Designing a minibinder for an RNase H type-1 domain

A histidine sits in a short loop between a helix and a tyrosine-bearing strand of the target, the RNase H type-1 domain-containing protein of Microthlaspi erraticum. Neighbouring strands and a proline-rich tail complete the site. All structures and outcomes here are computed predictions, and none has been measured.

Target sequence: MGSAQTDRSTHSGSAPPGERCQIDGAWKVTESRAGLGWYNVDPVSGSILIGSSNLRRGLSPLQTELEALIWAMHSMLAHDKRRINFQTDCAQLVKMVSKPAEWPAFAILLEEVEKYRGMFQEFSLTHIPRTKNTKADKLARSARAQPHDVYYINSVPPAPLPGPA

Starting binder, 67 residues: MSRKAFFIFINPDGGFFVIAIDDKGDIDIPKPYKGPNKEETKKLREKVKEKYLKKGYKERPAEKYPR

Here is the predicted structure of the unmutated complex.
Amino acid sequence: MGSAQTDRSTHSGSAPPGERCQIDGAWKVTESRAGLGWYNVDPVSGSILIGSSNLRRGLSPLQTELEALIWAMHSMLAHDKRRINFQTDCAQLVKMVSKPAEWPAFAILLEEVEKYRGMFQEFSLTHIPRTKNTKADKLARSARAQPHDVYYINSVPPAPLPGPA
Amino acid sequence: MSRKAFFIFINPDGGFFVIAIDDKGDIDIPKPYKGPNKEETKKLREKVKEKYLKKGYKERPAEKYPR
Repeated sequence: MGSAQTDRSTHSGSAPPGERCQIDGAWKVTESRAGLGWYNVDPVSGSILIGSSNLRRGLSPLQTELEALIWAMHSMLAHDKRRINFQTDCAQLVKMVSKPAEWPAFAILLEEVEKYRGMFQEFSLTHIPRTKNTKADKLARSARAQPHDVYYINSVPPAPLPGPA
Repeated sequence: MSRKAFFIFINPDGGFFVIAIDDKGDIDIPKPYKGPNKEETKKLREKVKEKYLKKGYKERPAEKYPR
């Protein structure tokens, strides 16, 4: 008999069916702000949650992707969503979260990821093609383009259920 | 009843922008709008609102989340 048991959170693309949150960072060397975006659909009710915010532009696009993940994780926890597959079009972000010791320049931000990850019942981060991440991308780029600070979280209720015909 | 919704966000410079979400959950975020003055910007805002209303969207309150 084995005594090892691990609630294995994977950051690969093998997450079970369930609730997803798409994320994206929008970074541009010519802009003073970077943008963060996330998009979540409740698979039971169909409610949509969106996040769009900006912040002072960090040093790199990869830092902005990590900031988008951190904000999305915090946002899901604030909405009592503790079983989430986060999806990113940044393969390097997936690698970084899986092997954080290899990225000492991001140690503080990766420590924050680890803090939030411990609050999830089920956490995964998987790579998706950019063409499947357009919603999060639009939210991030829109926030980056704003000439002022923005921090928006909004919901859209589900469509009414079809009635008996 | 459709889930189609739009949010209008007023910018500090007097302009505005829209986030619109259709029945499929697809997002439309046009470039920010601003007329040459407050009165023209208000007219533009009403025109944009009318466009979404004619397409069956409902206006929902834009919520700014405090930091």

The binder meets this site with three strands and several loops. Each mutant carries one or more swaps in the binder and is compared with the reference, the best design so far.

1. Binder Tyr65 lies against target Tyr151 and Ile153 and shares a backbone hydrogen bond with Tyr151. Which way does Y65F shift affinity? Prediction: Neither way; affinity is likely unchanged, and the reference stays. Phenylalanine, which lacks the hydroxyl, only grazes those residues, suggesting that the original contacts contribute little.

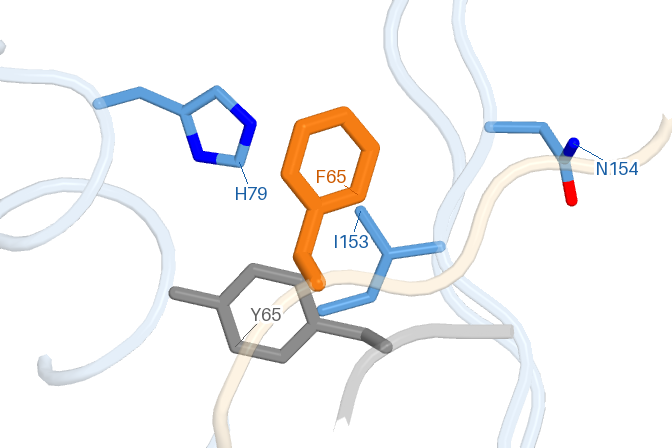
Y65F near target His79, Ile153 and Asn154, with the old side chain gray, the new one orange and target residues blue. The close-ups each come from a single predicted structure, whose polar contacts are dashed; the text follows the consensus of the predictions, so the two can differ.

2. Binder Arg60, in a loop, rests on Pro157 of the target's tail. What happens to binding with R60M? Prediction: It likely stays put, and the swap is dropped. Methionine keeps the proline contact, and binder Phe9 reaches target Asn154. Position 60 probably uses its hydrocarbon length more than its charge.

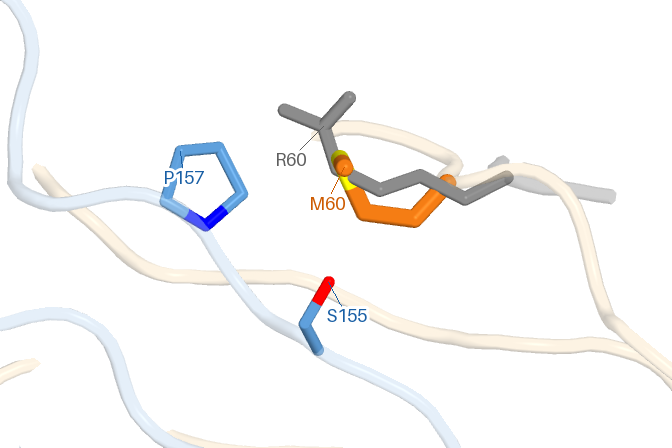
R60M beside target Ser155 and Pro157.

3. The binder's first residue, Met1, touches target Pro160. Could M1W give a tighter hold? Prediction: No, the hold is expected to stay similar, so methionine remains. Tryptophan finds no lasting partner, perhaps because the end of the chain is too mobile to seat a large ring.

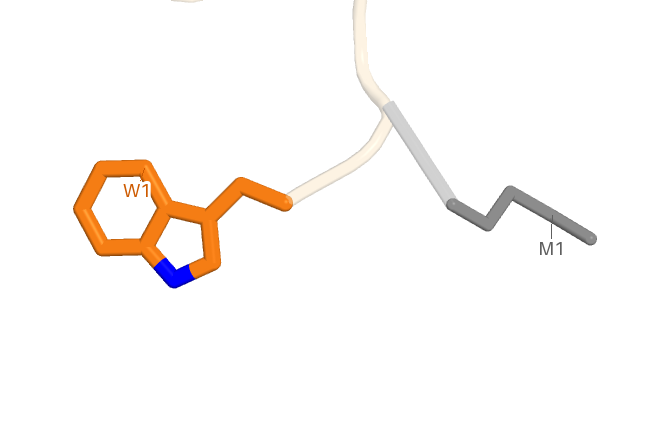
M1W, with no target residue close enough to be drawn.

4. Asn11, on the binder's first strand, touches and hydrogen-bonds to the target's loop histidine, His148. Does N11F damage binding? Prediction: It doesn't; modelled binding improves, and this mutant becomes the reference. Phenylalanine gives up the hydrogen bond but lies against both Gln146 and His148 of the target. A broad ring covering this loop seems worth more than a polar bond that water could also supply.

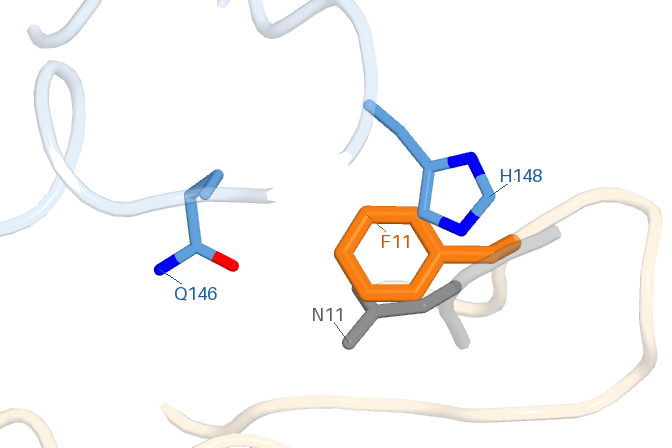
N11F with target Gln146 and His148.

5. Binder Arg3 hydrogen-bonds to the backbone of target Gly46 and touches Ile48 and Ala159. Binder Pro61 brushes target Asn154, while Tyr65 rests on target Tyr151 and Ile153. Is R3W/P61E/Y65V a stronger binder than the reference? Prediction: No, it is computed to be weaker and is set aside. Trp3 lies along target Val156 through Ala159 without the Gly46 bond, while Glu61 and Val65 keep their predecessors' partners. Elsewhere, binder Gly25 loses its backbone hydrogen bond to target Tyr39, and binder Asp26 its salt bridge to target Lys135. These polar losses may explain the decline.

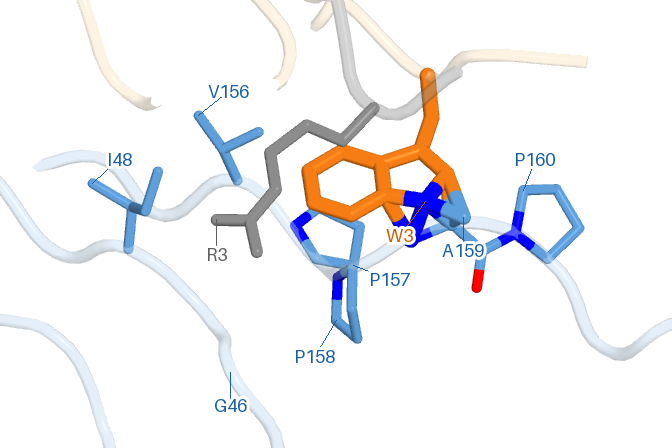
R3W among target Gly46, Ile48 and Val156 through Pro160.

6. On the binder's strands, Phe7 contacts target Asn154 and Val156, Phe17 meets target Gln146, and Asp26 pairs with target Lys135. In which direction does F7L/F17L/D26S move affinity? Prediction: Downward; affinity likely drops, and the reference stands. Leu7 keeps only Asn154, Leu17 keeps Gln146, and Ser26 scarcely reaches Lys135, though binder Tyr65 picks up target Ala78. The cost could lie in the missing salt bridge or a smaller hydrophobic surface; this mutant cannot separate them.

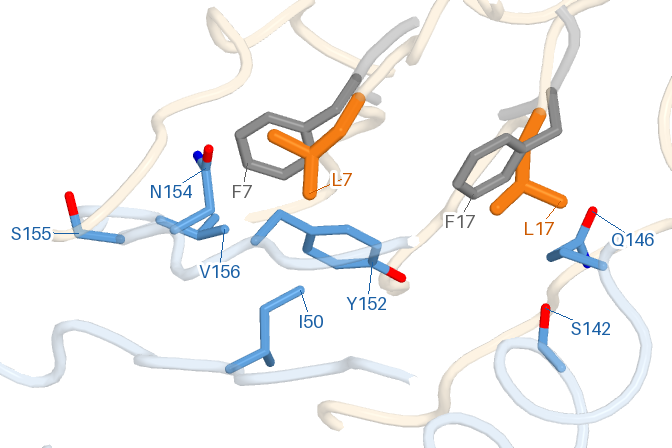
F7L/F17L near target Gln146, Tyr152, Asn154 and Val156.

7. Binder Met1 still leans on target Pro160. How does binding respond to M1Q? Prediction: It likely holds level, and the swap is not kept. Glutamine only skims target Ala159, Pro160 and Pro162. With both an aromatic and a polar replacement tolerated, this side chain appears to matter little.

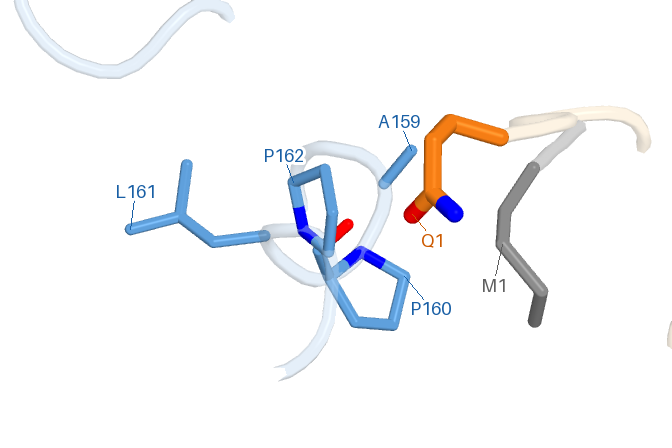
M1Q beside target Ala159 through Pro162.

8. Binder Lys31, in a loop, and Leu53, in the helix, make no steady contact with the target, whereas Tyr65 sits on target Tyr151 and Ile153. Could K31P/L53E/Y65H tighten the hold? Prediction: Yes, a tighter hold is expected, and all three swaps carry forward. His65 keeps both partners and adds a hydrogen bond to the Ile153 backbone, while binder Ile21 gains contact with target Ile48. Histidine's ability to combine ring contact with hydrogen bonding is a plausible cause. Pro31 and Glu53 remain off the interface but might act through the binder's fold.

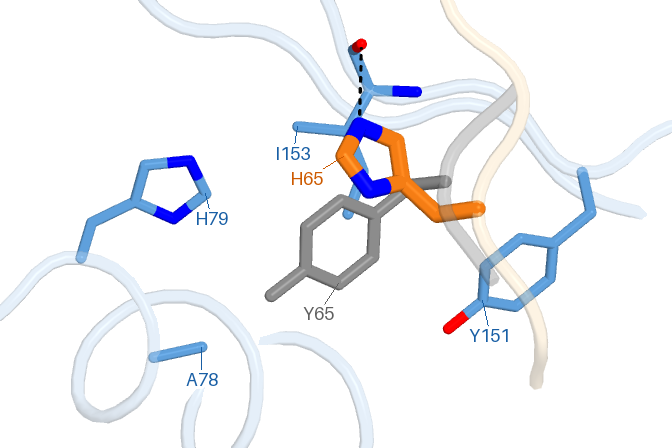
Y65H with target Ala78, His79, Tyr151 and Ile153.

9. Binder Arg3 now spans the target from its Gly46 hydrogen bond and Ile48 across to Val156, Pro158 and Ala159. Does R3E harm binding? Prediction: It does; predicted binding suffers, so arginine stays. Glu3 holds only target Pro157, through contact and a backbone hydrogen bond. Binder Met1 gains a backbone bond to target Ala159, and binder Ser2 replaces Ile21 against target Ile48. The shorter, acidic side chain cannot donate a hydrogen bond and probably fails to bridge the two sides of this patch.

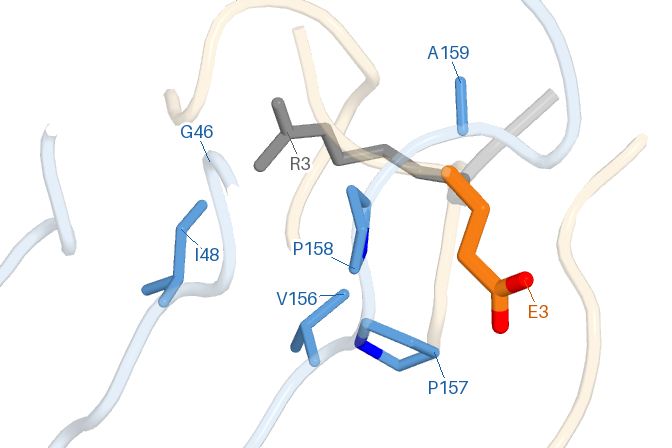
R3E among target Gly46, Ile48 and Val156 through Ala159.

10. Binder Arg3 makes that same bridge, while binder Glu63 hovers by target Tyr151 through Asn154. Does R3Y/E63Q bind more strongly than the reference? Prediction: Yes, it is modelled as stronger and becomes the reference. Tyr3 preserves the Gly46 hydrogen bond and nestles against target Gly46, Ile48, Val156, Pro157 and Pro158. The Gln63 backbone bonds to target Asn154. Tyrosine offers both a donor and a flat face for the prolines, which may suit this patch, although either swap could supply the gain.

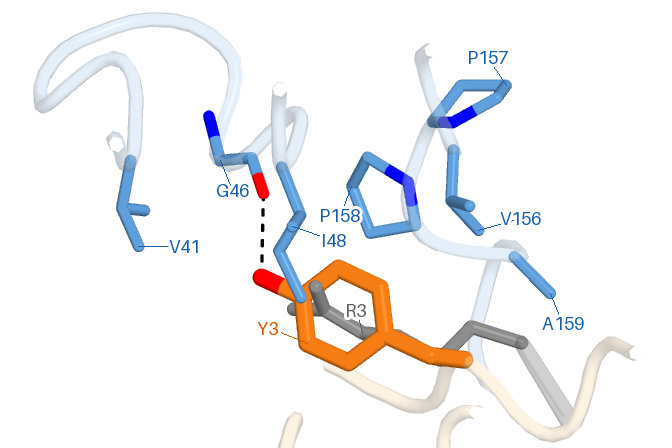
R3Y with target Val41, Gly46, Ile48 and Val156 through Ala159.

11. Binder Ala5 and Phe9 touch target Val156 and Tyr152, respectively. Binder Arg67 lies on target Tyr151 and hydrogen-bonds to Asn54 and the Val150 backbone. Which way does A5Q/F9V/R67L push affinity? Prediction: Sharply downward; affinity likely falls a long way, and the mutant is discarded. The binder shifts on the target. Gln5 leaves Val156 and only grazes target Ile48, Val9 still meets Tyr152, and Leu67 touches target His74 and Tyr151 without arginine's hydrogen bonds. Binder Tyr3 also loses target Val156 and Pro157. Reshaping the first strand while removing a polar anchor may unseat the binder.

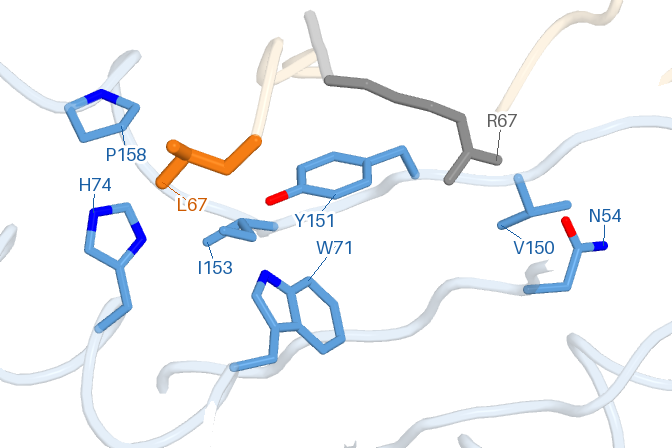
R67L near target Asn54, His74, Val150 and Tyr151.

12. Phe17, on the binder's second strand, fits against target Gln146, Val150 and Tyr152. What happens to binding in the F17Y mutant? Prediction: It likely goes down, so phenylalanine is retained. Tyr17 keeps only Gln146, and other binder contacts with target Val156 and Pro157 are lost. Since a hydroxyl is the only addition, this largely nonpolar spot probably has trouble accommodating its bulk or polarity.

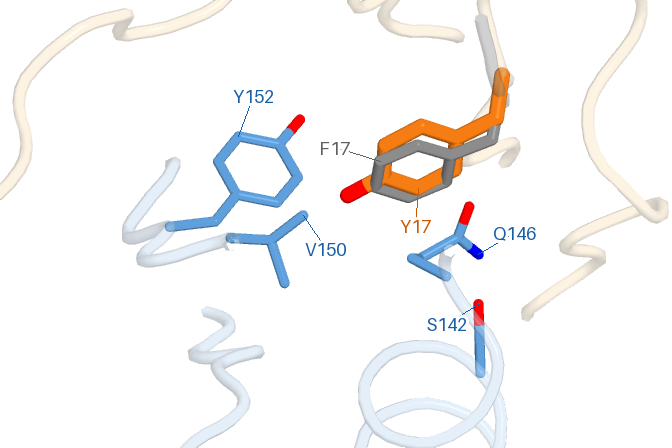
F17Y with target Ser142, Gln146, Val150 and Tyr152.

13. Binder Phe7 covers target Asn154 and Val156, binder Ala62 just reaches Asn154, and binder Lys64 leans on target Tyr152. Could F7L/A62L/K64Y give a firmer grip? Prediction: Yes, the computed grip is firmer, and this mutant takes over as the reference. Leu62 settles on Tyr152, Tyr64 has no steady partner, and Leu7 keeps only Asn154. Binder Phe9 and Ile19 gain target Val150 and Tyr152, respectively, and the backbone of binder Pro61 bonds to Asn154. Better nonpolar cover around Tyr152 may outweigh contacts lost at target Ile50 and Val156. F7L also appears in mutant 6, so its own effect is unclear.

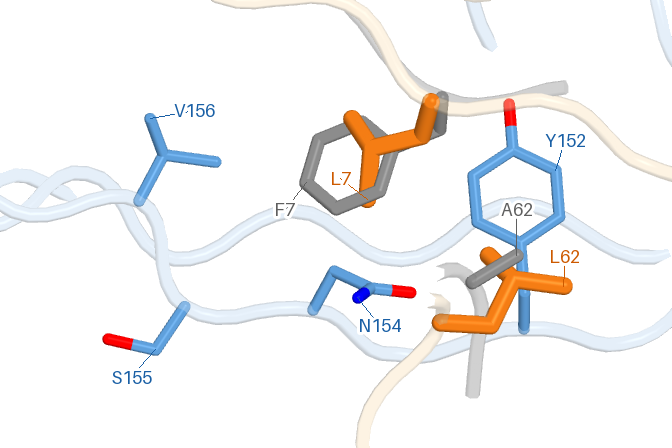
F7L/A62L beside target Tyr152, Asn154, Ser155 and Val156.

14. Binder Phe11 covers target Gln146, Pro147 and His148, the Gly25 backbone bonds to target Tyr39, and Leu62 rests on target Tyr152. Does F11S/G25V/L62N impair binding? Prediction: It does; modelled binding suffers badly, and the reference is unchanged. Ser11, Val25 and Asn62 merely brush target His148, Lys135 and Asn154, respectively. Small polar residues probably cannot replace the lost hydrophobic surfaces, and valine may resist a backbone shape that glycine allows.

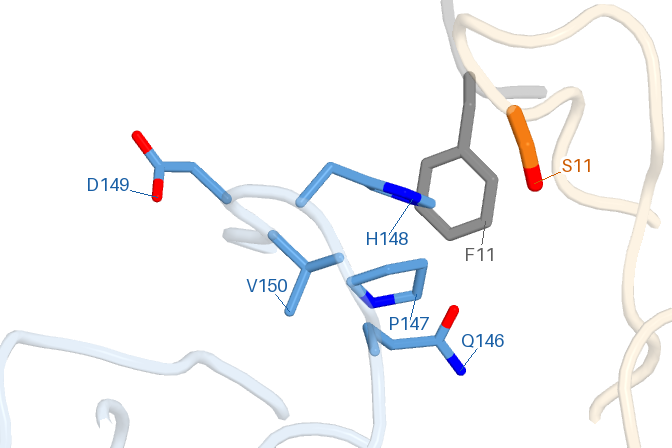
F11S beside target Gln146 through Val150.

15. Binder Tyr3 links target Gly46 and Ile48 to the tail prolines, Phe11 covers the target's His148 loop, and Phe17 meets target Gln146, Val150 and Tyr152. Is Y3R/F11T/F17R stronger than the reference? Prediction: No, it is expected to be far weaker and is dropped. No reliable placement of the binder emerges, so new contacts cannot explain the result. Removing three rings and putting a charge at a mostly nonpolar spot is a plausible cause.

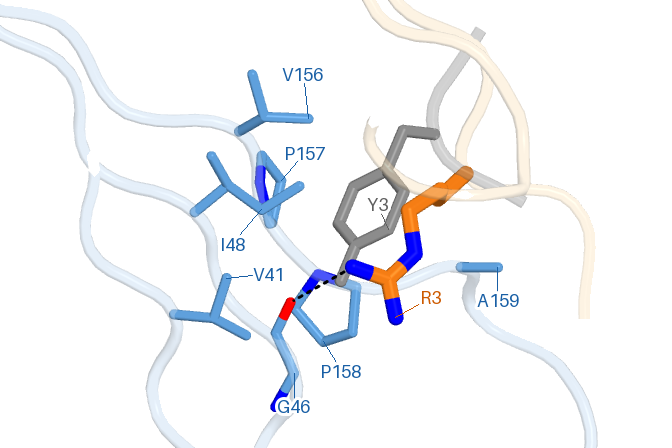
Y3R with target Gly46, Ile48 and Val156 through Ala159.

16. Binder Tyr3 hydrogen-bonds to target Gly46 and touches Ile48, Pro157 and Pro158, while Asp13, in a binder loop, hydrogen-bonds to target His148. Where does Y3R/D13N send affinity? Prediction: Steeply downward; a large drop is likely, and neither swap is kept. Arg3 makes no lasting contact, Asn13 hardly reaches His148, and binder Ser2 loses its backbone bond to target Ala159. Arginine does engage this patch in earlier references, so its fit seems to depend on the rest of the binder. Losing the His148 bond may also contribute.

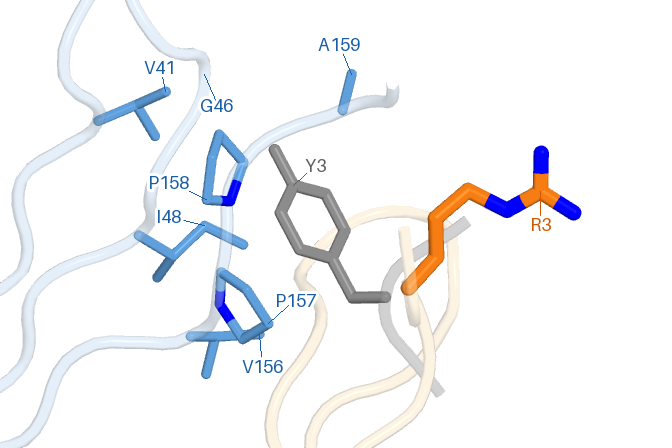
Y3R with target Val41, Gly46, Ile48, Pro157 and Pro158.

17. Binder Phe11 lies across target Gln146 through His148, and binder His65 now rests on target Ile153 alone. What becomes of binding with F11V/H65N? Prediction: It likely goes down a great deal, and the reference stays. Val11 only skims Gln146, Asn65 only skims target His79 and Ile153, and binder Asp13 loses its His148 bond. Binder Phe9 and Phe17 also let go of target Val150. Both replacements are probably too small to cover what the rings do.

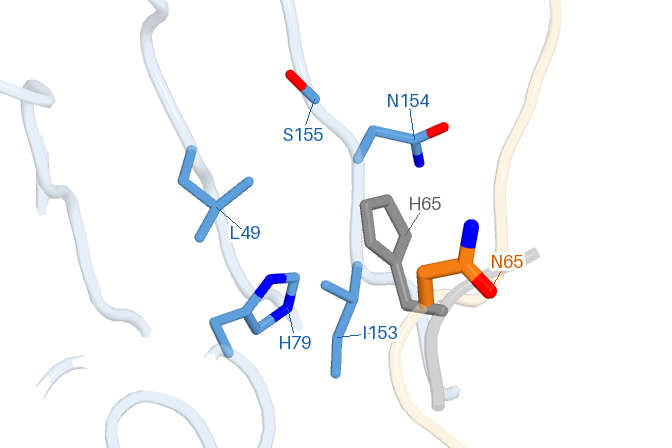
H65N near target His79, Ile153 and Asn154.

18. Ile27, on the binder's third strand, touches target Tyr39 and Leu139, and its backbone bonds to target Lys138. Binder Phe17 and Leu62 share target Tyr152, with Phe17 also meeting target Gln146 and Val150. Could F17L/I27S/L62I hold the target more tightly? Prediction: No, the predicted hold is much looser, and the mutant is rejected. The binder's position is too uncertain to read contacts from. Serine may strip hydrophobic support from the target's helix while the other swaps disturb the fit around Tyr152.

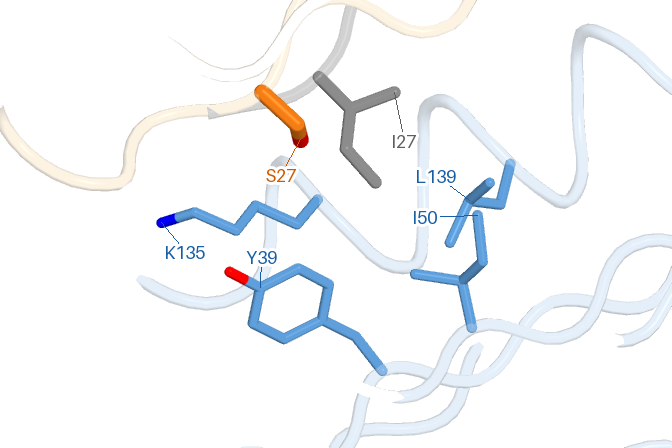
I27S with target Tyr39, Ile50, Lys135 and Leu139.

The best design overall is mutant 13, which carries R3Y/F7L/N11F/K31P/L53E/A62L/E63Q/K64Y/Y65H. It is predicted to bind far better than the starting binder, with a confidently modelled interface.

Final sequence: MSYKAFLIFIFPDGGFFVIAIDDKGDIDIPPPYKGPNKEETKKLREKVKEKYEKKGYKERPLQYHPR

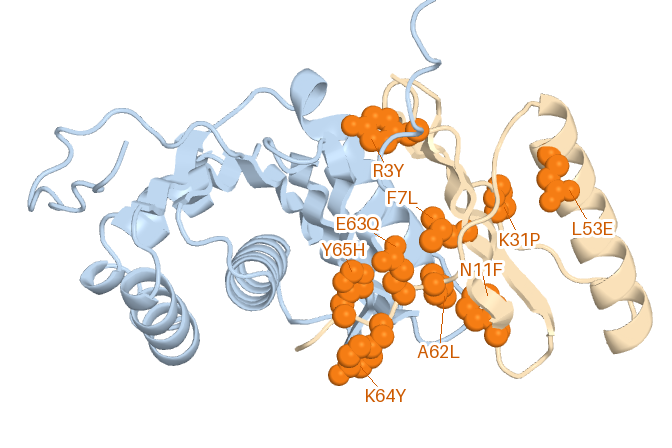
The final complex, with the target pale blue, the binder pale orange and side chains that differ from the start as orange spheres.

The predictions favor a binder that covers the target's His148 loop and Tyr152 strand with large nonpolar side chains. Phenylalanine at binder position 11 has the clearest support, as the only gain traced to a single swap. Position 17 also favors phenylalanine, joined around target Tyr152 by binder Phe9, Ile19 and Leu62. At position 3, the favored residue is tyrosine, which can bond to target Gly46 while lying against the tail prolines, and at position 65 it is histidine, beside target Ile153. The evidence for both comes from combined swaps.

The predictions also favor keeping binder Gly25, Asp26 and Ile27 against target Tyr39 and the nearby helix, Asp13 at target His148, and Arg67 at target Tyr151, although none is tested alone. Binder positions 1 and 60 tolerate the swaps tried. The changes to avoid are glutamate at position 3 and a hydroxyl on the ring at 17 and, less certainly because other swaps accompany them, a small side chain at 11 or a return to arginine at 3.